The target is the THUMP domain of a probable tRNA sulfurtransferase from Lactobacillus delbrueckii subsp. bulgaricus: EPVNDRLKVVFGIQTYSPVIKTEKSLEAIEKTALELMQATYKAGMTFKVNTRRSDHKFIYDTNQLNQMVADYLYNHMEGLQAEMKHPDMVLLLEIRQDGAYISNQL

The starting binder is an antibody Fv: VH: QVQLVQSGAEVKKPGSSVKVSCKASGYSFTDSVISWVRQAPGQGLEYLGIIFPEYSFTNYNEKFKGRVTITADKSTSTAYMELSSLRSEDTAVYYCARRPFFVLPGEENEDVWGQGTMVTVSS VL: DVVMTQSPLSLPVTLGQPASISCRSSQSRLGPNTIIPLYWFQQRPGQSPRRLIYKVSNRDSGVPDRFSGSGSGTDFTLKISRVEAEDVGVYYCMQLPGRLYTFGQGTKLEIK

A model of the two together, with the target as the first chain:
């Protein structure tokens, strides 16, 4: 069953992204994050990157991934604004044994 | 107030290596990216690679992969670039430059360059 | 392999007249909101390079407003509305696809 069906809620105009699995490399994570943000981002929104690691042996920690992915997005998109407390959008990165899982939500 | 100060000029023989230092001051060393760029006499700018000092993450120009190593020492706020197997065509001025890691909307994205280090490779 | 091609390579300009430098990237945009981080640098004789423009059109602090950057897709332009004597030097465009810096060949601006 697609994850999108379980995220569908009754408050109207919100858009949900699927959870996308990709390789556990910085390049794959950045590319996937950019594609997802290009599909969902509207100019003037604020965002932050949130990383969770269930694979504790992955070479990048949460702070490294948050900052590196945010830097990549900032350099490749116009109009991004970071907001750590009350962002309009959270880009979620989950690093598991079998892959990296990327999604966002309002 | 932000400043990058590089080590002095060097004269090297072919086949040896050189290590150029770049000491940062006036900002948090780990909040920025350090890049290395060179310029042969009368020529344009050529990128060597970058380092994210907080993470020691590096990315190199493919042309120099295998010959260049970029490192950073957080305790001294100093980045290093080492180029091995030197040839006469490696004669150049070598620059380090700093870019803020992540720029919030409305903030100045200030660029700072070191003074350059002349490396001469001659027999 | 991204290649940055500048035009012209030599630009003699009369003092007080406009100047225009073109930069073409071999790499196009990846998606609808994707930009290529394109920068313009100035190197005065005997000095380190200095960034003038970041992300296509944003002027660095302390850069005179006679300098402007524009462009989209693969074609970018640096304009100087009225050339002054201190503008003599070599101008480079630079692209940052991901974290790989690629410089153009440089454009030497001279006062004729």
């Amino acid at each position: 069953e697609p994850v999108n069906d379980r995220l569908k809620v009754v408050f109207g105009i919100q858009t949900y992204s699927p959870v996308i699995k990709t390789e556990k490399s910085l390049e794959a994570i950045e590319k996937t994050a950019l594609e997802l943000m290009q599909a969902t981002y509207k100019a003037g929104m604020t965002f932050k990157v949130n990383t969770r690691r269930s694979d504790h042996k992955f070479i990048y920690d949460t702070n490294q991934l948050n900052q590196m992915v945010a830097d990549y997005l900032y350099n490749h998109m116009e109009g991004l604004q970071a907001e750590m407390k009350h962002p309009d959008m959270v880009l979620l990165l989950e690093i598991r044994q079998d892959g990296a899982y990327i999604s966002n939500q309002l | 107030q932000v400043q990058l100060v590089q080590s002095g000029a060097e004269v090297k023989k072919p086949g040896s290596s050189v290590k150029v230092s770049c000491k940062a001051s006036g900002y948090s060393f780990t909040d920025s990216v350090i890049s290395w760029v060179r310029q042969a006499p009368g020529q344009g700018l050529e990128y060597l690679g970058i380092i994210f000092p907080e993470y020691s993450f590096t990315n190199y120009n493919e042309k120099f992969k295998g010959r260049v190593t970029i490192t950073a020492d957080k305790s001294t706020s100093t980045a290093y670039m080492e180029l091995s197997s030197l040839r006469s065509e490696d004669t150049a001025v070598y620059y380090c430059a700093r870019r803020p890691f992540f720029v919030l909307p409305g903030e100045e994205n200030e660029d700072v360059w070191g003074q350059g280090t002349m490396v001469t490779v001659s027999s | 392999d991204v290649v940055m091609t500048q035009s012209p390579l030599s630009l003699p300009v009369t003092l007080g007249q406009p100047a225009s430098i073109s930069c073409r990237s071999s790499q196009s945009r990846l998606g609808p909101n994707t930009i290529i981080p394109l920068y313009w640098f100035q190197q005065r004789p005997g000095q380190s390079p200095r960034r003038l423009i970041y992300k296509v059109s944003n002027r660095d602090s302390g850069v005179p407003d006679r300098f402007s950057g524009s462009g989209s897709g693969t074609d970018f332009t640096l304009k100087i509305s009225r050339v002054e004597a201190e503008d003599v030097g070599v101008y480079y465009c630079m692209q940052l696809p991901g974290r790989l810096y690629t410089f153009g060949q440089g454009t030497k601006l001279e006062i004729k």

The site centres on the target helix spanning Asn63 to His76, the following loop and strand through Met84, and nearby Glu30. Binder residues carry H: (heavy chain) or L: (light chain), target residues have no prefix, and numbering is sequential along each chain. All structures and binding outcomes here are computed predictions, not measurements.

## Variant 1

Were the binder to take on L:isoleucine 35 to asparagine and L:arginine 99 to leucine, the predicted result would be weaker binding. Neither this variant nor the start is placed reliably on the target, so contacts cannot explain the difference.

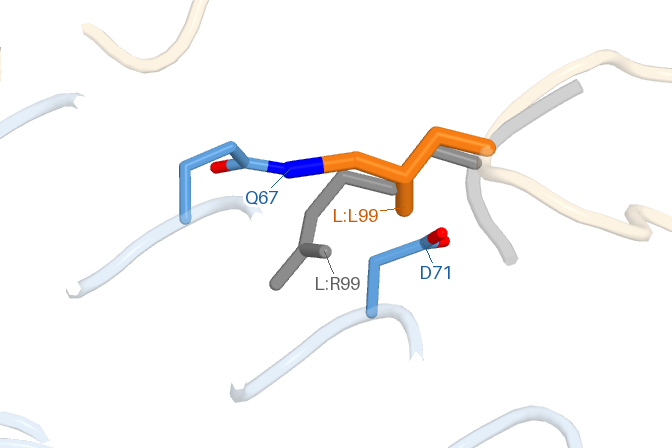
L:arginine 99 to leucine near Gln67 and Asp71, with the old binder overlaid on the new pose (old side chain gray, new orange, target blue). In every panel, a dashed line is a polar contact in that particular model; only those that persist from model to model count as bonds in the text.

## Variant 2

Here is the verdict on H:tyrosine 55 to glutamine, H:phenylalanine 101 to isoleucine and H:phenylalanine 102 to tyrosine: predicted binding is far better, making this the running best.

A credible pose now appears. H:Gln55 rests against Gln64, while in CDR-H3, H:Ile101 meets Gln67 and Asp71, and H:Tyr102 lies against Ala70, Tyr74, Ala82 and Met84. Its broad ring plausibly suits this largely nonpolar patch between helix and strand, though no single mutation can take the credit.

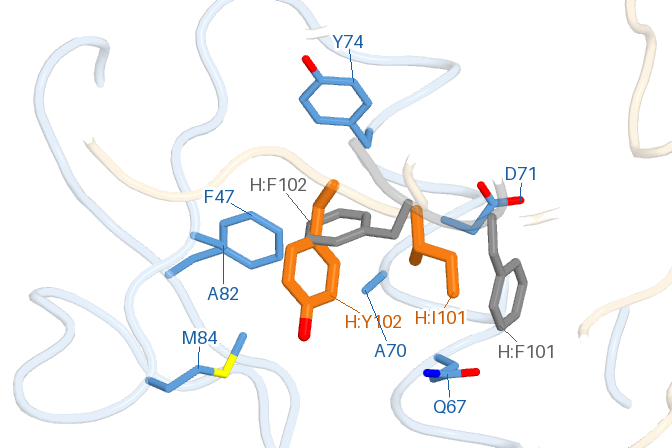
H:phenylalanine 102 to tyrosine and H:phenylalanine 101 to isoleucine near Gln67, Ala70, Asp71, Tyr74, Ala82 and Met84.

## Variant 3

The variant with H:valine 33 to tyrosine, H:tyrosine 102 to leucine and L:isoleucine 35 to leucine is predicted to be affinity-lowering.

H:Tyr33 trades a glancing contact with Asp71 for one with Met68, and L:Leu35 preserves the isoleucine's contacts. H:Leu102 keeps Tyr74 and gains a backbone hydrogen bond to Asp71, but leaves Ala70, Ala82 and Met84. H:Val103 also loses its backbone bond to Ala82, suggesting a looser grip on the strand that new light-chain contacts do not offset.

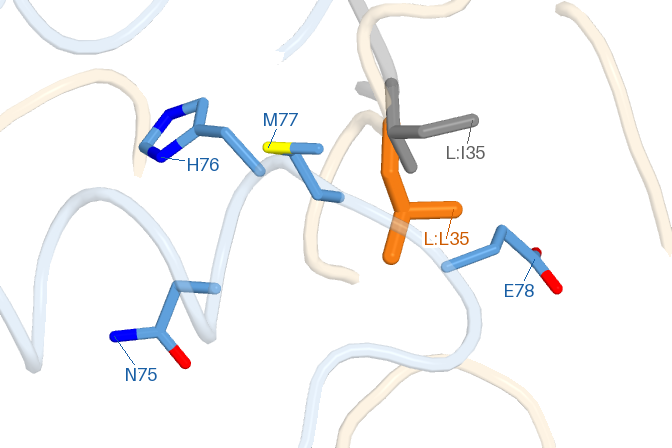
L:isoleucine 35 to leucine beside Asn75, His76, Met77 and Glu78.

## Variant 4

Set against the running best, H:threonine 30 to serine, H:glutamine 55 to phenylalanine and L:isoleucine 35 to proline give inferior modelled binding.

H:Ser30 retains the backbone bond to Gln67, and H:Phe55 adds contact with Met68. In CDR-L1, however, packing along His76 to Glu78 fades and a backbone bond with His76 disappears. Proline restricts the backbone and lacks an amide hydrogen, which may explain this.

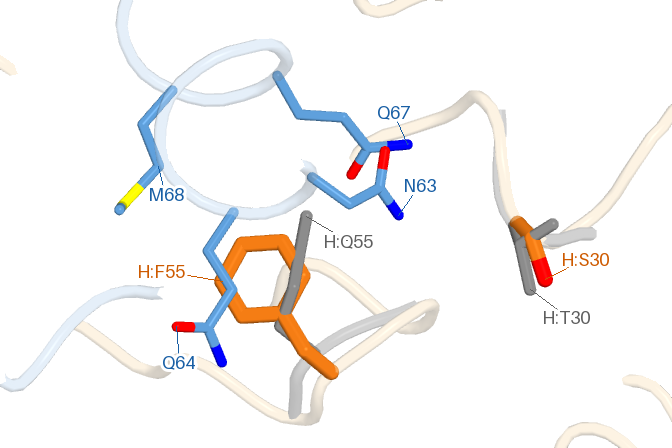
H:glutamine 55 to phenylalanine and H:threonine 30 to serine near Asn63, Gln64, Gln67 and Met68.

## Variant 5

What H:arginine 99 to lysine, H:tyrosine 102 to isoleucine and L:tyrosine 39 to phenylalanine produce is far weaker predicted binding.

No reliable pose remains. Beforehand, H:Arg99 forms a salt bridge with Asp71, H:Tyr102 covers its patch, and L:Tyr39 grazes Asn75. Lysine keeps the charge but lacks arginine's forked hydrogen-bonding group; that or the missing ring could be responsible.

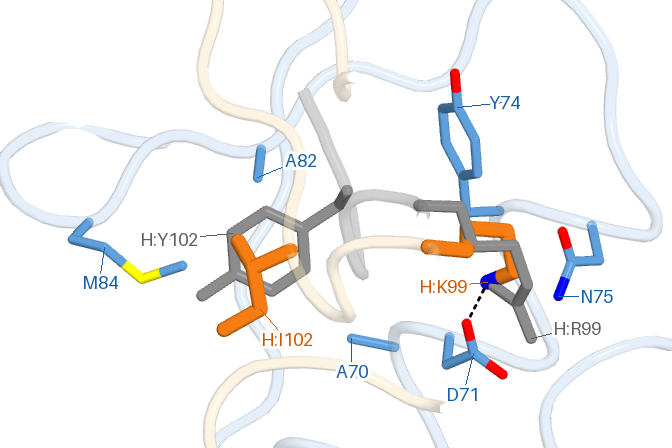
H:tyrosine 102 to isoleucine and H:arginine 99 to lysine near Asp71, Tyr74, Ala82 and Met84.

## Variant 6

Were the binder to adopt H:isoleucine 101 to alanine and L:arginine 99 to leucine, a large loss of binding would be expected.

The pose becomes uncertain. In the running best, L:Arg99 forms a salt bridge with Glu30, lies against Met68 and hydrogen-bonds to its backbone. Leucine's side chain can supply neither polar interaction, and alanine offers less surface to Gln67 and Asp71.

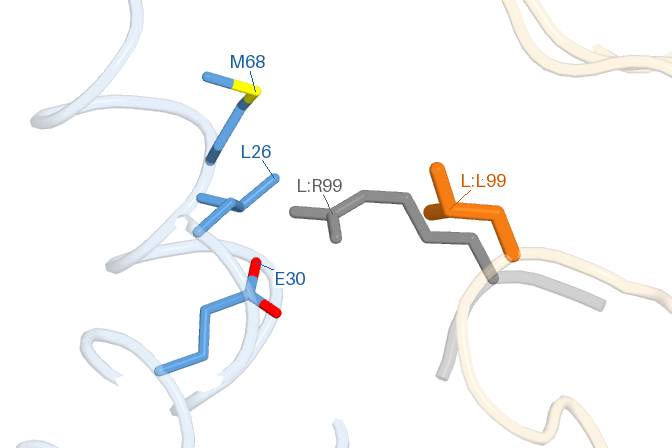
L:arginine 99 to leucine near Leu26, Glu30 and Met68, with the variant overlaid on the earlier pose.

## Variant 7

For H:isoleucine 101 to valine with L:isoleucine 35 to proline, the prediction is this: it binds far worse.

There is no dependable pose to inspect. Variant 4 keeps one despite the same proline, hinting that trimming the side chain facing Gln67 and Asp71 matters, although the accompanying mutations differ.

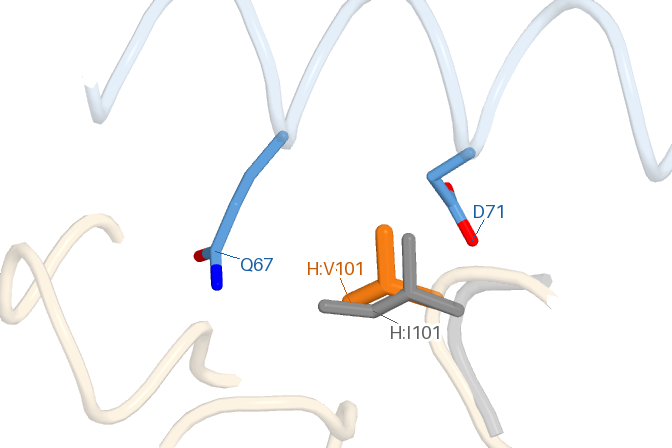
H:isoleucine 101 to valine beside Gln67 and Asp71.

## Variant 8

H:arginine 99 to glycine with H:tyrosine 102 to threonine is computed to be strongly affinity-lowering.

Placement is again unreliable. Glycine cannot form the Asp71 salt bridge, and threonine is probably too small to span helix and strand.

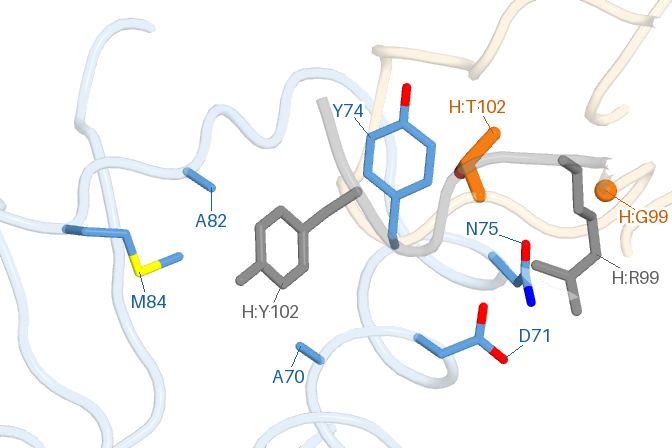
H:tyrosine 102 to threonine and H:arginine 99 to glycine, overlaid on the earlier pose near Asp71, Tyr74, Ala82 and Met84.

## Variant 9

Compared with the running best, H:asparagine 109 to aspartate with L:isoleucine 35 to leucine shows superior predicted binding, and both mutations carry forward.

Where H:Asn109 only brushes Tyr74, H:Asp109 packs against it and forms a hydrogen bond, plausibly because carboxylate is a good acceptor for the tyrosine hydroxyl. L:Leu35 still lies along His76 to Glu78, without the backbone bond. Elsewhere, L:Lys55 reaches Tyr74 and L:Arg99 adds a salt bridge to Asp71, so the gain may be shared.

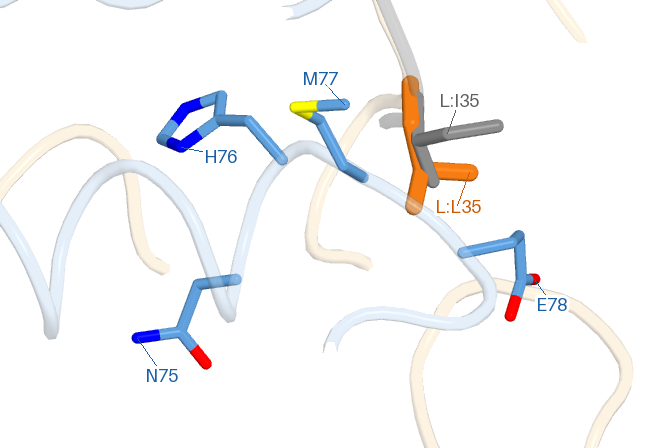
L:isoleucine 35 to leucine alongside Asn75 through Glu78.

## Variant 10

What L:glycine 98 to alanine and L:arginine 99 to leucine yield is much weaker modelled binding.

Neither L:Gly98 nor L:Ala98 steadily touches the target. The leucine gives up the arginine's contacts with Glu30, Asp71 and Met68, the pose shifts, and H:Gln55 leaves Gln64. This suggests that the CDR-L3 arginine helps orient the binder.

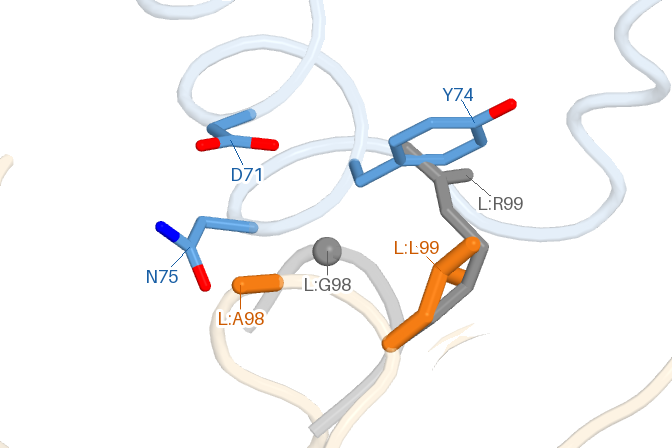
L:arginine 99 to leucine and L:glycine 98 to alanine near Asp71, Tyr74 and Asn75, with the old binder overlaid on the new pose.

## Variant 11

Were H:isoleucine 101 to asparagine and H:leucine 104 to phenylalanine introduced, predicted binding would fall sharply.

H:Asn101 hydrogen-bonds to Gln67 but no longer covers Asp71, and H:Phe104 merely skims Ala82, where leucine packs. L:Arg99 also loses Asp71. The new hydrogen bond apparently cannot repay these losses.

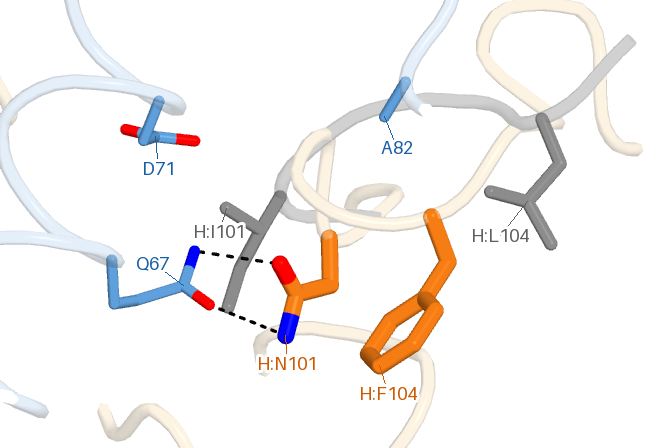
H:isoleucine 101 to asparagine and H:leucine 104 to phenylalanine near Gln67, Asp71 and Ala82.

## Variant 12

The call on H:glutamine 55 to tyrosine with H:phenylalanine 57 to isoleucine is better predicted binding, and this becomes the running best.

In CDR-H2, H:Gln55 lies against Asn63 and Gln64; tyrosine, the starting residue, packs against Asn63 and Gln67 and makes a backbone hydrogen bond to Gln64. H:Ile57 keeps Met68 and exchanges Tyr60 for Gln64. The pair may fit the helix better, despite lost contacts elsewhere, including the bridge from L:Arg99 to Asp71.

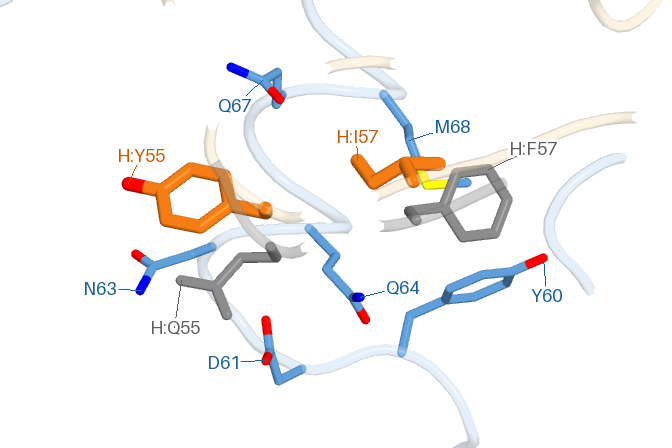
H:glutamine 55 to tyrosine and H:phenylalanine 57 to isoleucine near Tyr60, Asn63, Gln64, Gln67 and Met68.

## Variant 13

H:glutamate 54 to serine with L:asparagine 58 to aspartate is predicted to be strongly affinity-lowering.

H:Ser54, like the glutamate, hardly reaches Gln67. In CDR-L2, L:Asp58 loses the asparagine's hydrogen bond to Glu78, and L:Lys55 leaves Asn75. Repulsion between the two carboxylates is a likely contributor.

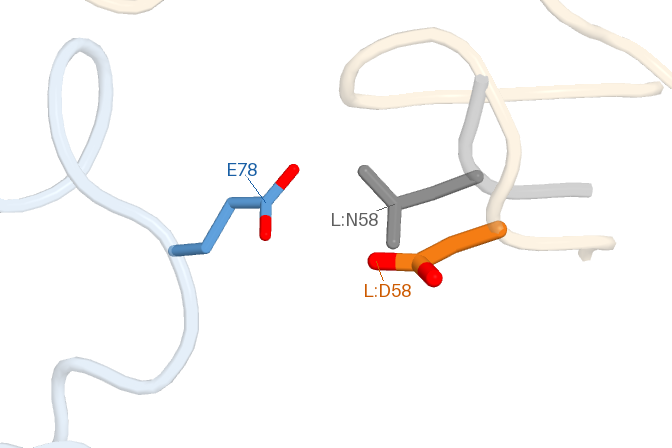
L:asparagine 58 to aspartate beside Glu78.

## Variant 14

Set against the running best, H:leucine 104 to tryptophan with H:proline 105 to threonine has far inferior computed binding.

Their respective contacts with Ala82 and Gln81 vanish, H:Tyr102 leaves Met84, and H:Val103 loses its backbone bond to Ala82. Added bulk and lost rigidity may peel CDR-H3 off the strand.

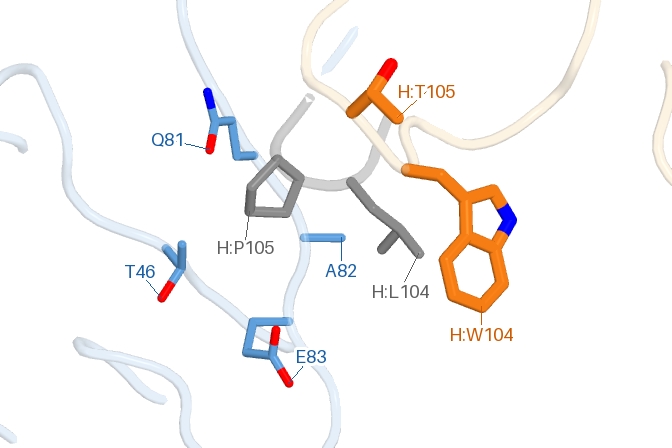
H:leucine 104 to tryptophan and H:proline 105 to threonine near Thr46, Gln81, Ala82 and Glu83.

## What the target wants

Variant 12 is best overall, with far better predicted binding than the start, from which it differs by H:Ile57, H:Ile101, H:Tyr102, H:Asp109 and L:Leu35.

Its sequence is: VH: QVQLVQSGAEVKKPGSSVKVSCKASGYSFTDSVISWVRQAPGQGLEYLGIIFPEYSITNYNEKFKGRVTITADKSTSTAYMELSSLRSEDTAVYYCARRPIYVLPGEEDEDVWGQGTMVTVSS VL: DVVMTQSPLSLPVTLGQPASISCRSSQSRLGPNTLIPLYWFQQRPGQSPRRLIYKVSNRDSGVPDRFSGSGSGTDFTLKISRVEAEDVGVYYCMQLPGRLYTFGQGTKLEIK

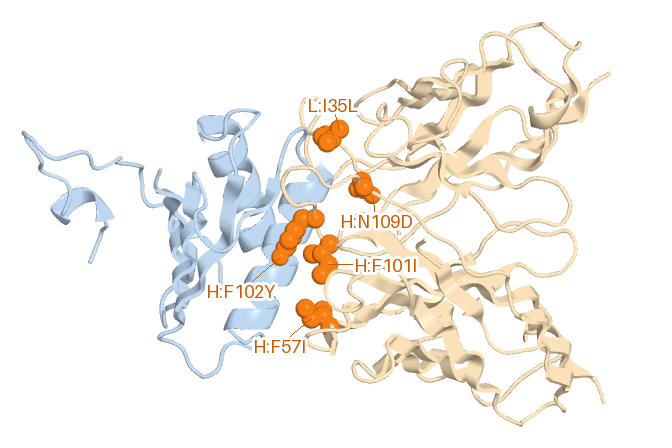
The final complex, with the target pale blue, the binder pale orange and side chains that differ from the start as orange spheres.

Because the mutations come in groups, individual preferences are inferences. Along the helix, the predictions favor aromatic H:Phe52 and H:Tyr55, branched nonpolar H:Ile57 and H:Ile101, and an acceptor for Tyr74 at H:Asp109. They also favor arginines facing acids: H:Arg99 for Asp71 and L:Arg99 for Glu30.

Toward the strand, they favor the ring of H:Tyr102, backbone pairing of H:Val103 with Ala82, and compact packing by H:Leu104 and H:Pro105. Around Asn75 to Glu78, they favor aliphatic L:Leu35 and hydrogen bonds from L:Tyr39, L:Lys55 and L:Asn58.

They argue against replacing either arginine, removing the ring of H:Tyr102, making H:Ile101 smaller or polar, enlarging H:Leu104, putting proline at L:35, or facing Glu78 with an acid.